Editing a nanobody against a Variovorax LysR-family protein

The target was a LysR-family regulatory helix-turn-helix protein from an unclassified Variovorax.

Target sequence: MHQMNSMDMNLLAALDALLSTGSVSAAAERMHLSAPAMSHTLARIREALGDSVLVRAGRKLIPTPRAQAMREPLRRLMADALLLM

Starting nanobody, numbered sequentially rather than by an antibody scheme: EVQLVESGGGLVQPGGSLRLSCAASGRILILLFSGWYRQAPGKGRELVAGIDGSGSVTGYADSVKGRFTISRDNAKNTLYLQMNSLRPEDTAVYYCAFYLLVAGPGGPSIPKYWGQGTLVTVSS

The two are predicted to dock like this:
């Protein structure tokens, strides 16, 4: 029984960019995507995780505490994947 | 709670072939990246082959390129490593591992699950 889609390498890279920049527009620029495309990607990640990932704090977006805790595991995953790519 | 069980190891002569399997079971099945790792006696664990969650992107360590092929079968929740042209230096315990993206009780996380290992011995 499989209810959720597998995340591919592009989605992982997008997540890393979103957490690193705290900005949908900055992450989109870094990934060579339009801002609407990155917003859609963030919505997919939110749905898969059941977590906001980024929340508004004044004029900025900041990672949720749980999303912040994901940064090191995500970096390790990306390092393993990139080592072979 | 995910469990990974490797199988297919054994003793083989140089130049021979083996196919390793890693059967995944459990409740959460969002795969981000999975791979085969190996640990030779007295050495650290190294990544030898990886495949993304979609199954479309694969990668290999230089030492195994052209000889090993990683694949997956979604219907069986199983990861494979086809090992051809085996050499004595391929002797190691082989482990599968999965990175999963999960929505746990404390929020989202990216746990890595390991199998228990299967021994491959390449010797005359």
């Amino acid at each position: 029984m499989h209810q959720m889609n597998s995340m591919d390498m592009n989605l992982l890279a997008a997540l890393d960019a979103l957490l690193s920049t705290g900005s949908v527009s900055a992450a989109a620029e870094r990934m060579h995507l339009s801002a609407p495309a990155m917003s859609h990607t963030l919505a997919r990640i939110r749905e898969a995780l059941g977590d906001s990932v980024l929340v508004r704090a004044g004029r900025k977006l900041i990672p949720t505490p749980r999303a912040q805790a994901m940064r090191e595991p995500l970096r390790r995953l990306m390092a393993d994947a990139l080592l072979l790519m | 709670e995910v469990q990974l069980v490797e199988s297919g190891g054994g003793l083989v002569q140089p130049g021979g072939s083996l196919r390793l399997s890693c059967a995944a079971s459990g409740r959460i099945l969002i795969l981000l990246f999975s791979g085969w790792y190996r640990q030779a006696p007295g050495k650290g664990r190294e990544l030898v082959a990886g495949i993304d969650g979609s199954g479309s992107v694969t990668g290999y360590a230089d030492s195994v390129k052209g000889r090993f092929t990683i694949s997956r079968d979604n219907a069986k929740n199983t990861l494979y490593l086809q090992m051809n042209s085996l050499r004595p230096e391929d002797t190691a315990v082989y482990y599968c591992a999965f990175y999963l993206l999960v929505a746990g009780p404390g929020g989202p996380s990216i746990p890595k699950y390991w199998g228990q290992g299967t021994l491959v011995t390449v010797s005359s």

All structures and binding effects described here were predicted by computation, not measured.

The first variant combined L31S and S54D, and its predicted hold on the target was looser than the starting design's. Binder Leu31, in CDR1, had only grazed target Met7, and Ser54, in CDR2, had grazed target Asp8. The variant could not be placed reliably on the target, so its contacts offered no explanation.

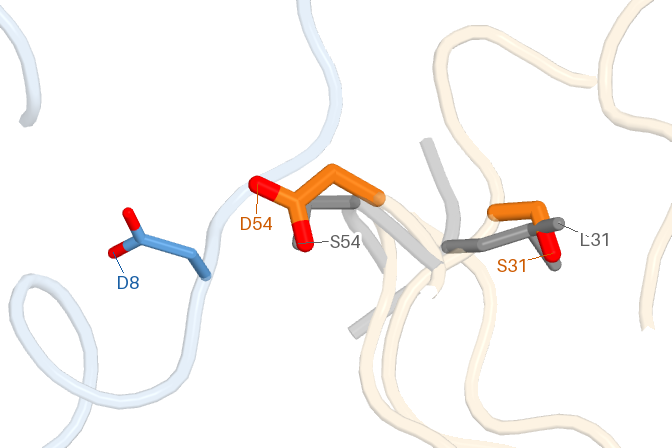
S54D and L31S laid onto the earlier pose near target Asp8, with old side chains gray, new ones orange and the target blue. The close-ups each come from a single predicted structure, whose polar contacts are dashed; the text goes by what most predictions agree on, which may be fewer bonds.

With F33L and G59S, the binder was predicted to bind more loosely than the starting design. Binder Phe33 had rested against Leu77 and Ala81 on a target helix, while Gly59 had brushed target Leu84. No dependable pose emerged. Leucine may have covered the helix less well than the aromatic ring, or serine may have fitted poorly in place of glycine.

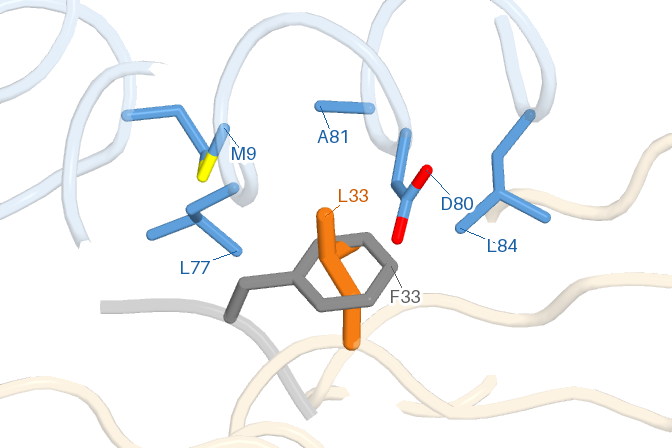
F33L with target Met9, Leu77, Asp80, Ala81 and Leu84.

The affinity computed for D52N with P108M trailed that of the starting design. Binder Asp52 had lain against target Met9, and Pro108, in CDR3, against target Leu49, Asp51, Arg66 and Met70. Replacing proline can relax a loop's shape, but the new pose was too uncertain to check that idea.

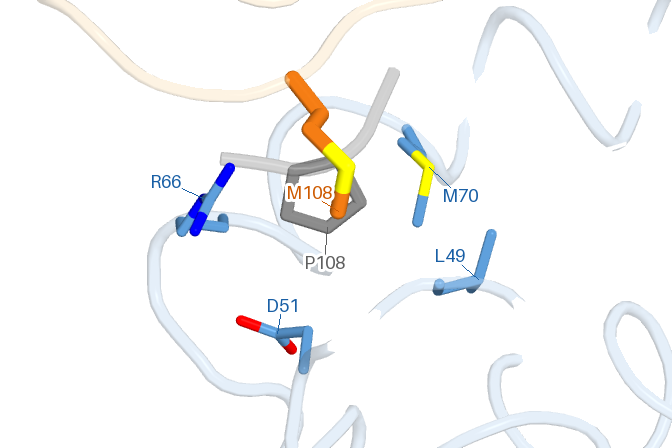
P108M with target Leu49, Asp51, Arg66 and Met70.

The next edits were T58I and L101I, and the predicted hold became tighter. Binder Thr58 had made no lasting contact, whereas Ile58 nestled against target Met9, Ala81, Leu84 and Met85, a nonpolar patch well suited to a hydrocarbon side chain. In CDR3, Ile101 kept leucine's contact with target Leu49 but gave up Met7. Binder Gly53 also gained hydrogen bonds to target Ser6 and Met7, while some packing elsewhere disappeared, including that of binder Phe33 on target Ala81. Filling the patch was a plausible source of the gain, though neither edit was tested alone. Both were carried forward in the best design so far.

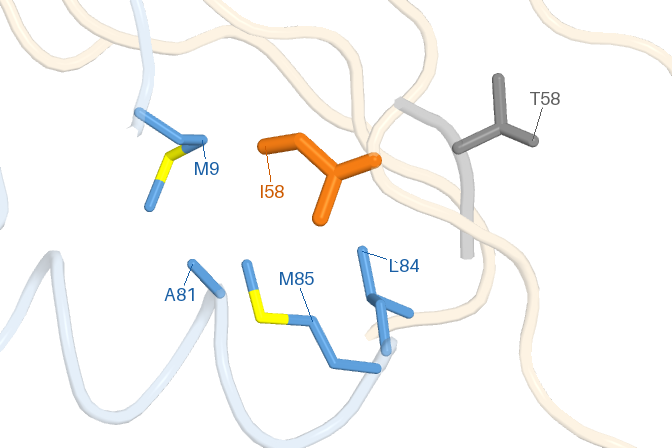
T58I with target Met9, Ala81, Leu84 and Met85.

With D52Q and I58T, modelled binding was looser than in the best design so far. Binder Asp52 had been touching target Asp8 and Met9 and hydrogen-bonding to the Met9 backbone. Glutamine's extra length may have spoiled that bond, and restoring threonine presumably gave up Ile58's nonpolar packing, but there was no trustworthy pose to inspect.

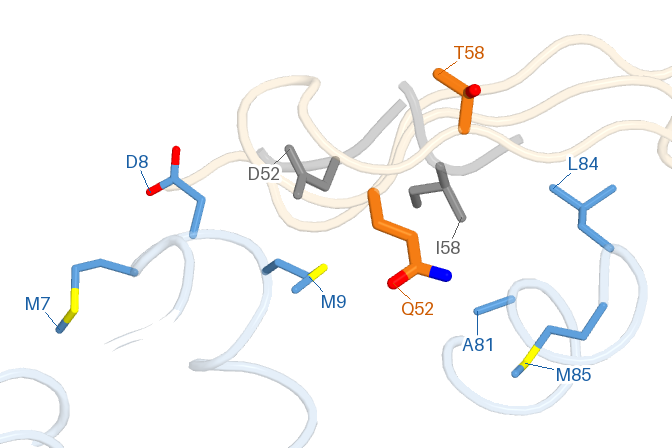
D52Q and I58T with target Met7, Asp8, Met9, Ala81, Leu84 and Met85.

The predicted affinity conferred by L31S and P111Y far exceeded that of the best design so far. Binder Leu31 had only skimmed target Asn5, Ser6 and Met7. Ser31 sat against target Met4, and its backbone hydrogen-bonded to the backbones of Asn5 and Met7. A smaller side chain may have let the two main chains approach closely enough to pair. Binder Phe33 also regained target Ala81. Position 111, in CDR3, had no steady target contact before or after, although an indirect contribution remained possible. Both edits were kept.

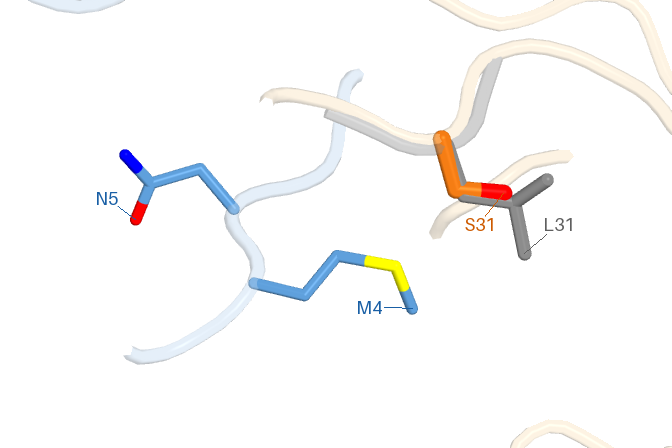
L31S with target Met4 and Asn5.

L29N and G50Y came next, and the predicted hold was far looser. Binder Leu29 had paired its backbone with that of target Asn5, and Gly50 had lightly touched target Leu84. The variant found no convincing placement. A backbone bond does not itself require leucine, so the cause may have been an altered CDR1 shape or crowding by the tyrosine.

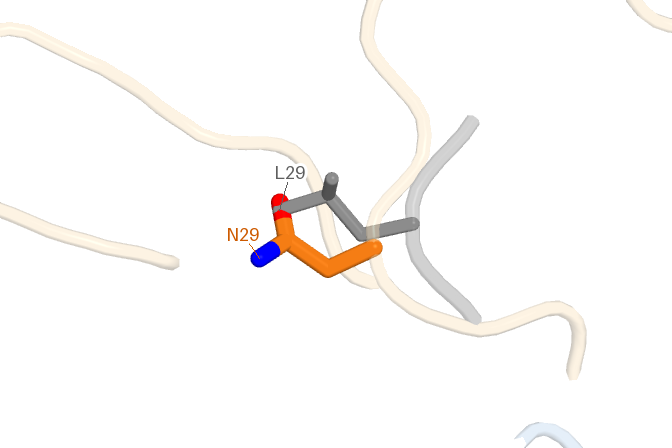
L29N, with no target residue close enough to be drawn.

Given D52W and S54D, the binder was expected to bind more loosely. Its Trp52 reached target Met9, Leu12, Leu77, Ala81 and Met85 but lacked aspartate's hydrogen bond to the Met9 backbone. Binder Ser54 had rested on target Asp8, whereas Asp54 merely grazed Ser6. The bond from binder Gly53 to target Ser6 also vanished, as did the contact of binder Ile58 with target Met9. Broader nonpolar contact apparently did not repay these losses along the target's N-terminal stretch.

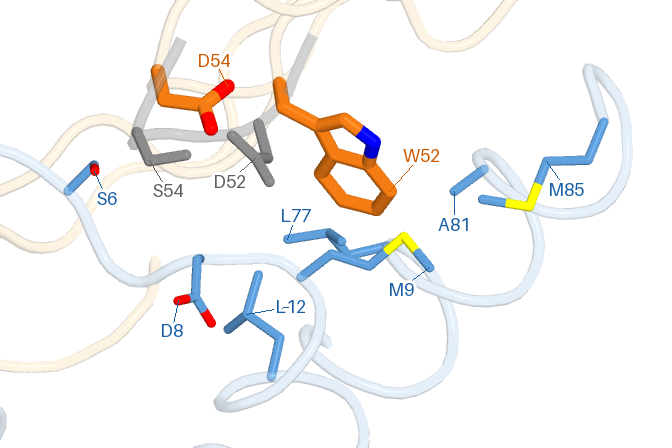
D52W and S54D with target Ser6, Asp8, Met9, Leu12, Leu77, Ala81 and Met85.

The computed affinity with I30V and S54D fell short of that of the best design so far. Binder Ile30 had touched target Asn5, Ser6 and Leu49, and the shorter valine exchanged Leu49 for Met7. Binder Asp54 stayed against target Asp8, as serine had, but now brought like charges together. Either the altered packing or repulsion could have contributed.

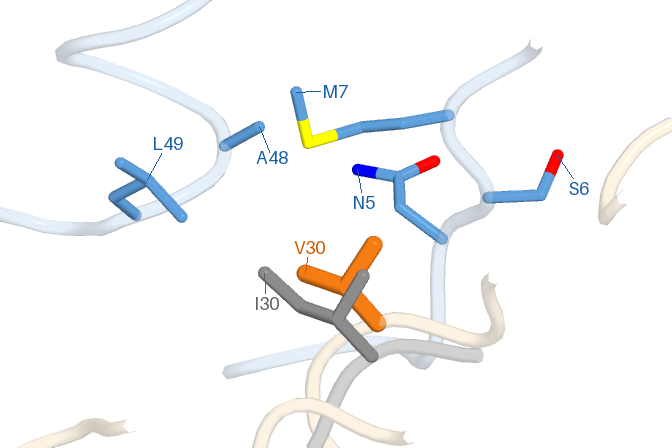
I30V with target Asn5, Ser6, Met7, Ala48 and Leu49.

The edits L29P and G59I made the predicted hold far looser and left the pose unresolved. Proline has no backbone amide hydrogen and restricts the chain, so it may have disrupted the pairing of binder Leu29 with target Asn5. Isoleucine added a branched side chain where binder Gly59 had only just reached target Leu84.

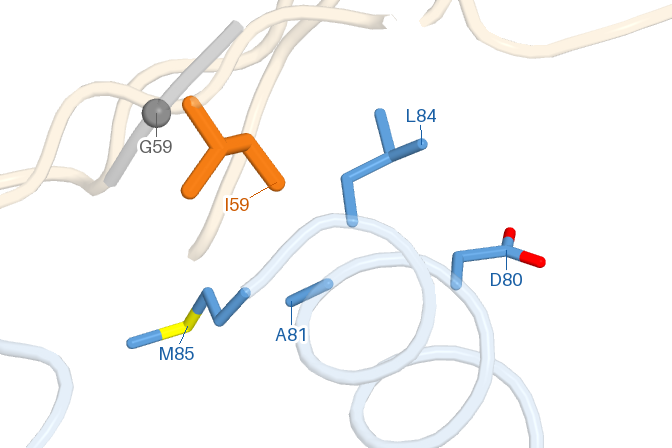
G59I with target Asp80, Ala81, Leu84 and Met85.

With L32Y and Y99H, the binder was predicted to bind far more loosely. Its Leu32 had been tucked among target Met7, Leu12 and Leu77, while Tyr99, in CDR3, had leaned on target Leu77 and hydrogen-bonded to Asp80. No reliable pose resulted. Tyrosine may have been too large and polar for leucine's site, and histidine may have been a poor substitute at 99.

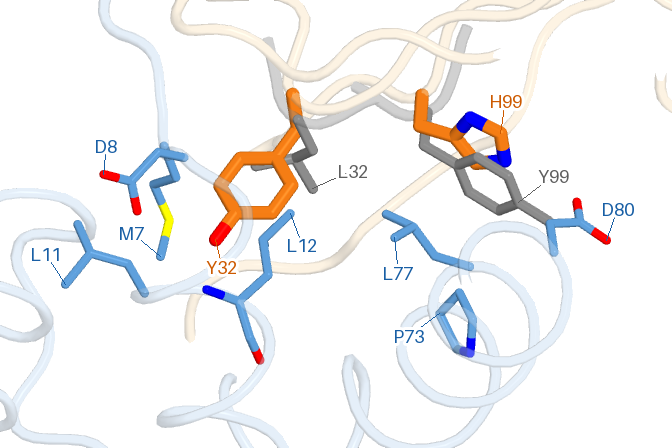
L32Y and Y99H laid onto the earlier pose, with target residues including Met7, Leu12, Leu77 and Asp80.

The modelled affinity conferred by S34A, S54D and S109L trailed that of the best design so far. Binder position 34 had no steady contact in either form, and Asp54 again sat beside the like charge of target Asp8. In CDR3, Leu109 packed against target Ala69, which serine had only brushed. Small gains elsewhere came with losses: binder Ile28, Ile30 and Leu47 left target Met4, Leu49 and Asp80, respectively. The cost could not be assigned to one edit.

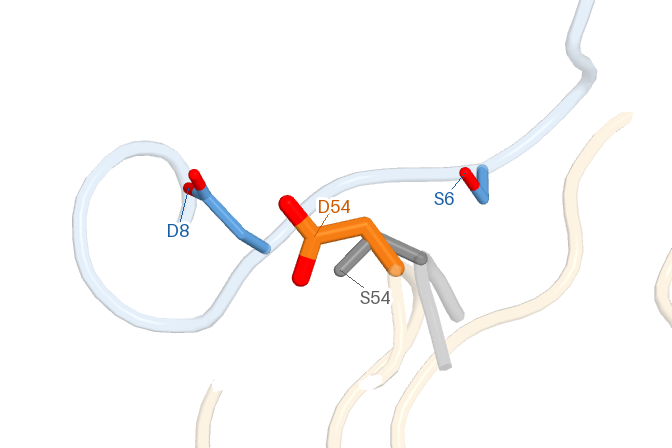
S54D with target Ser6 and Asp8.

Another variant combined L29P, G50K and G59N, and its predicted hold was far looser, with no credible pose. Proline again replaced the binder residue that paired with target Asn5, and both glycines near target Leu84 acquired side chains. Glycine fits tight spaces and unusual backbone angles, and either property might have mattered here.

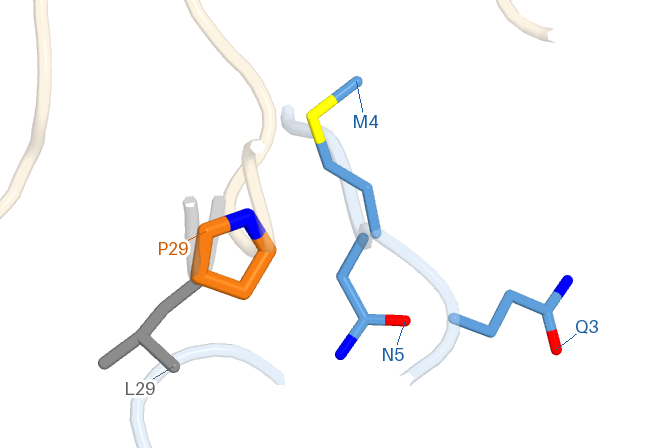
L29P laid onto the earlier pose, with target Gln3, Met4 and Asn5.

Carrying I30L, S31F and L32W, the binder was expected to bind far more loosely. These adjacent CDR1 residues had followed the target from Met4 to Met7, with Ser31 supplying backbone bonds and Leu32 also reaching target Leu12 and Leu77. The new contacts could not be established, but two large aromatic groups could well have obstructed so close an approach.

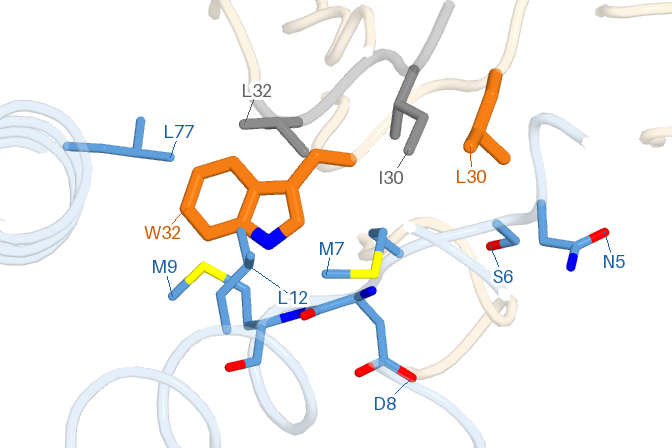
L32W and I30L with target residues including Asn5, Ser6, Met7, Leu12 and Leu77.

The affinity predicted for L32V with F33L lay far below that of the best design so far. Binder Val32 still touched target Met7, Leu12 and Leu77, while Leu33 kept target Leu77 but lost phenylalanine's contact with Ala81. Shrinking both residues probably left this nonpolar region less well filled, since a side chain can keep its neighbours yet fit them less snugly.

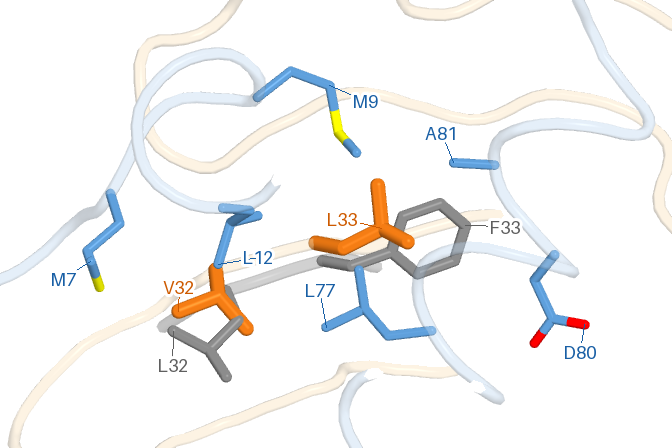
L32V and F33L with target Met7, Met9, Leu12, Leu77, Asp80 and Ala81.

The edits D52S and Y99H left the computed hold far looser. Binder His99 preserved tyrosine's contact with target Leu77 and its hydrogen bond to Asp80. Binder Ser52 still touched target Met9 but lost the bond to its backbone and the contact with Asp8, and binder Ile28 and Ile30 also lost packing. The contacts thus pointed toward position 52, without clearing histidine.

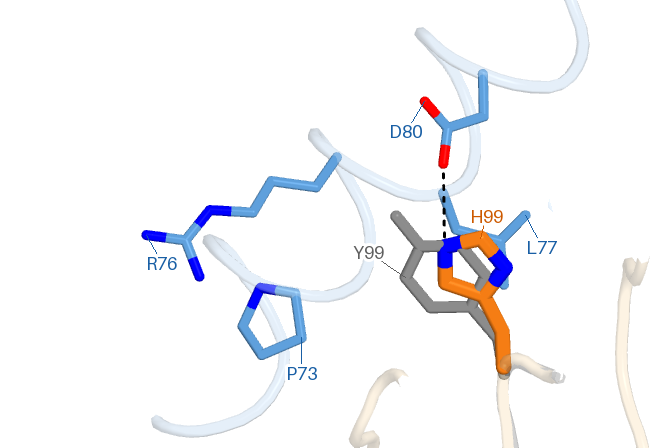
Y99H with target Pro73, Arg76, Leu77 and Asp80.

With F33Y and D52S, modelled binding was far looser. Binder Tyr33 kept target Leu77 and Ala81 and added Asp80, but the pose shifted. Binder Ser52 again lacked the bond to the target Met9 backbone, and Ile28 and Ile30 lost the same packing as before. The repetition suggested that the shared serine edit weakened the grip on the target's N-terminal stretch.

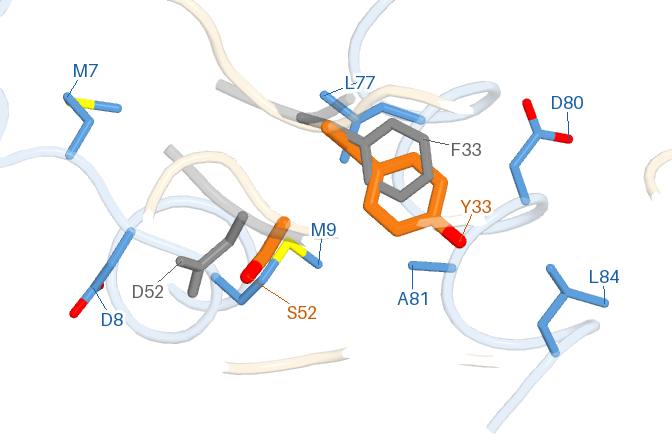
F33Y and D52S with target residues including Asp8, Met9, Leu77, Asp80 and Ala81.

The expected affinity with I30V and G59L fell far behind that of the best design so far. Binder Val30 again traded target Leu49 for Met7. Unlike glycine, Leu59 pressed against target Ala81, Leu84 and Met85, but its neighbour Ile58 lost target Met9 and Ala81, and binder Gly53 lost its bond to target Ser6. Leucine seemed to compete for a patch that was already occupied.

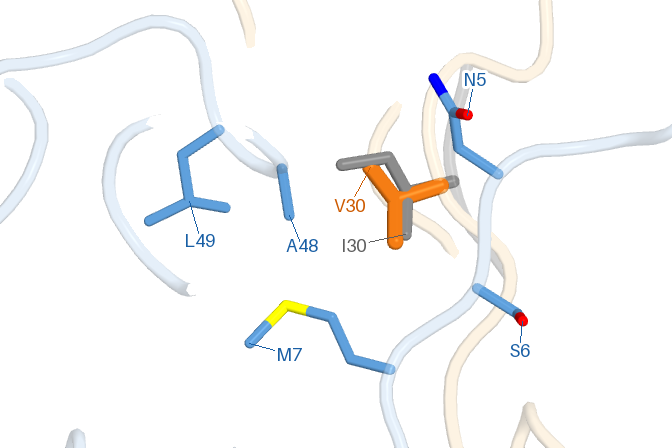
I30V with target Asn5, Ser6, Met7, Ala48 and Leu49.

S54D, S56N and A103E came together, and the predicted hold was tighter. Binder Asp54 remained close to the like charge of target Asp8, but now hydrogen-bonded to target Ser6, while binder Gly53 lost its own bond to that residue. Binder Asn56 grazed target Asp8 where serine had made no steady contact, and position 103 in CDR3 had none before or after. Binder Ile30 moved from target Leu49 to Met7, so that exchange was not always accompanied by a loss. The earlier S54D variants had all fared worse and none had shown the Asp54 bond, suggesting that this edit depended on its surroundings. The contacts explained the gain only partly, and all three edits were kept.

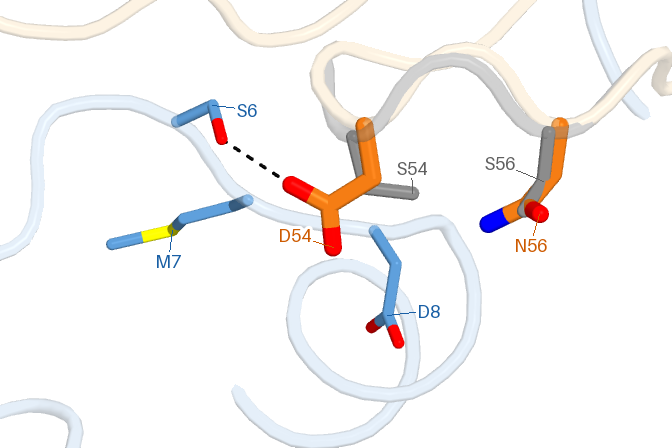
S54D and S56N with target Ser6, Met7 and Asp8.

That variant was the best overall. It carried L31S, S54D, S56N, T58I, L101I, A103E and P111Y, had a confidently modelled interface, and was predicted to bind far more tightly than the starting design.

Final sequence: EVQLVESGGGLVQPGGSLRLSCAASGRILISLFSGWYRQAPGKGRELVAGIDGDGNVIGYADSVKGRFTISRDNAKNTLYLQMNSLRPEDTAVYYCAFYLIVEGPGGPSIYKYWGQGTLVTVSS

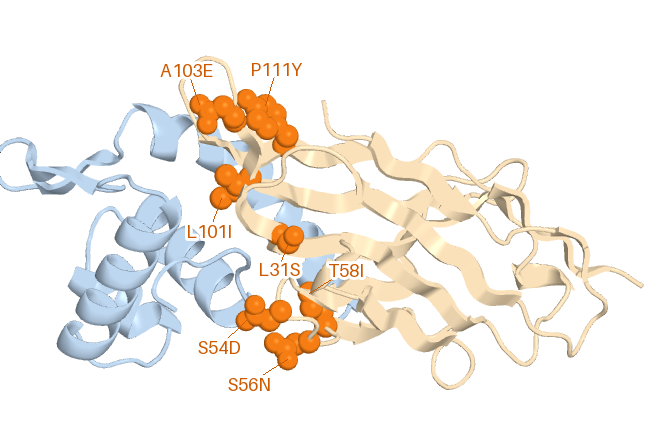
The whole final complex, with the target pale blue, the binder pale orange and side chains that differ from the start as orange spheres.

The predictions favored a binder that hydrogen-bonded along the target's N-terminal stretch while covering the nonpolar faces of its helices. For the first job, they favored a small Ser31 and Gly53 for backbone pairing, and Asp52 to bond with the backbone of target Met9. For the second, they favored nonpolar side chains of the proper size: Leu32 and Phe33 around target Leu77, Ile58 against target Met9, Ala81, Leu84 and Met85, and Ile110 against target Met70, Pro73 and Leu74. Target Asp80 was met by hydrogen bonds from binder Tyr37 and Tyr99 and a salt bridge from Lys112, although positions 37, 110 and 112 were never varied.

Because edits always came in groups, the cautions applied to combinations. The predictions disfavored variants that replaced binder Leu29, Ile30, Asp52 or Tyr99, resized Leu32 or Phe33, or added side chains at Gly50 or Gly59. They also disfavored bulk that won new contacts at the expense of existing packing and backbone hydrogen bonds.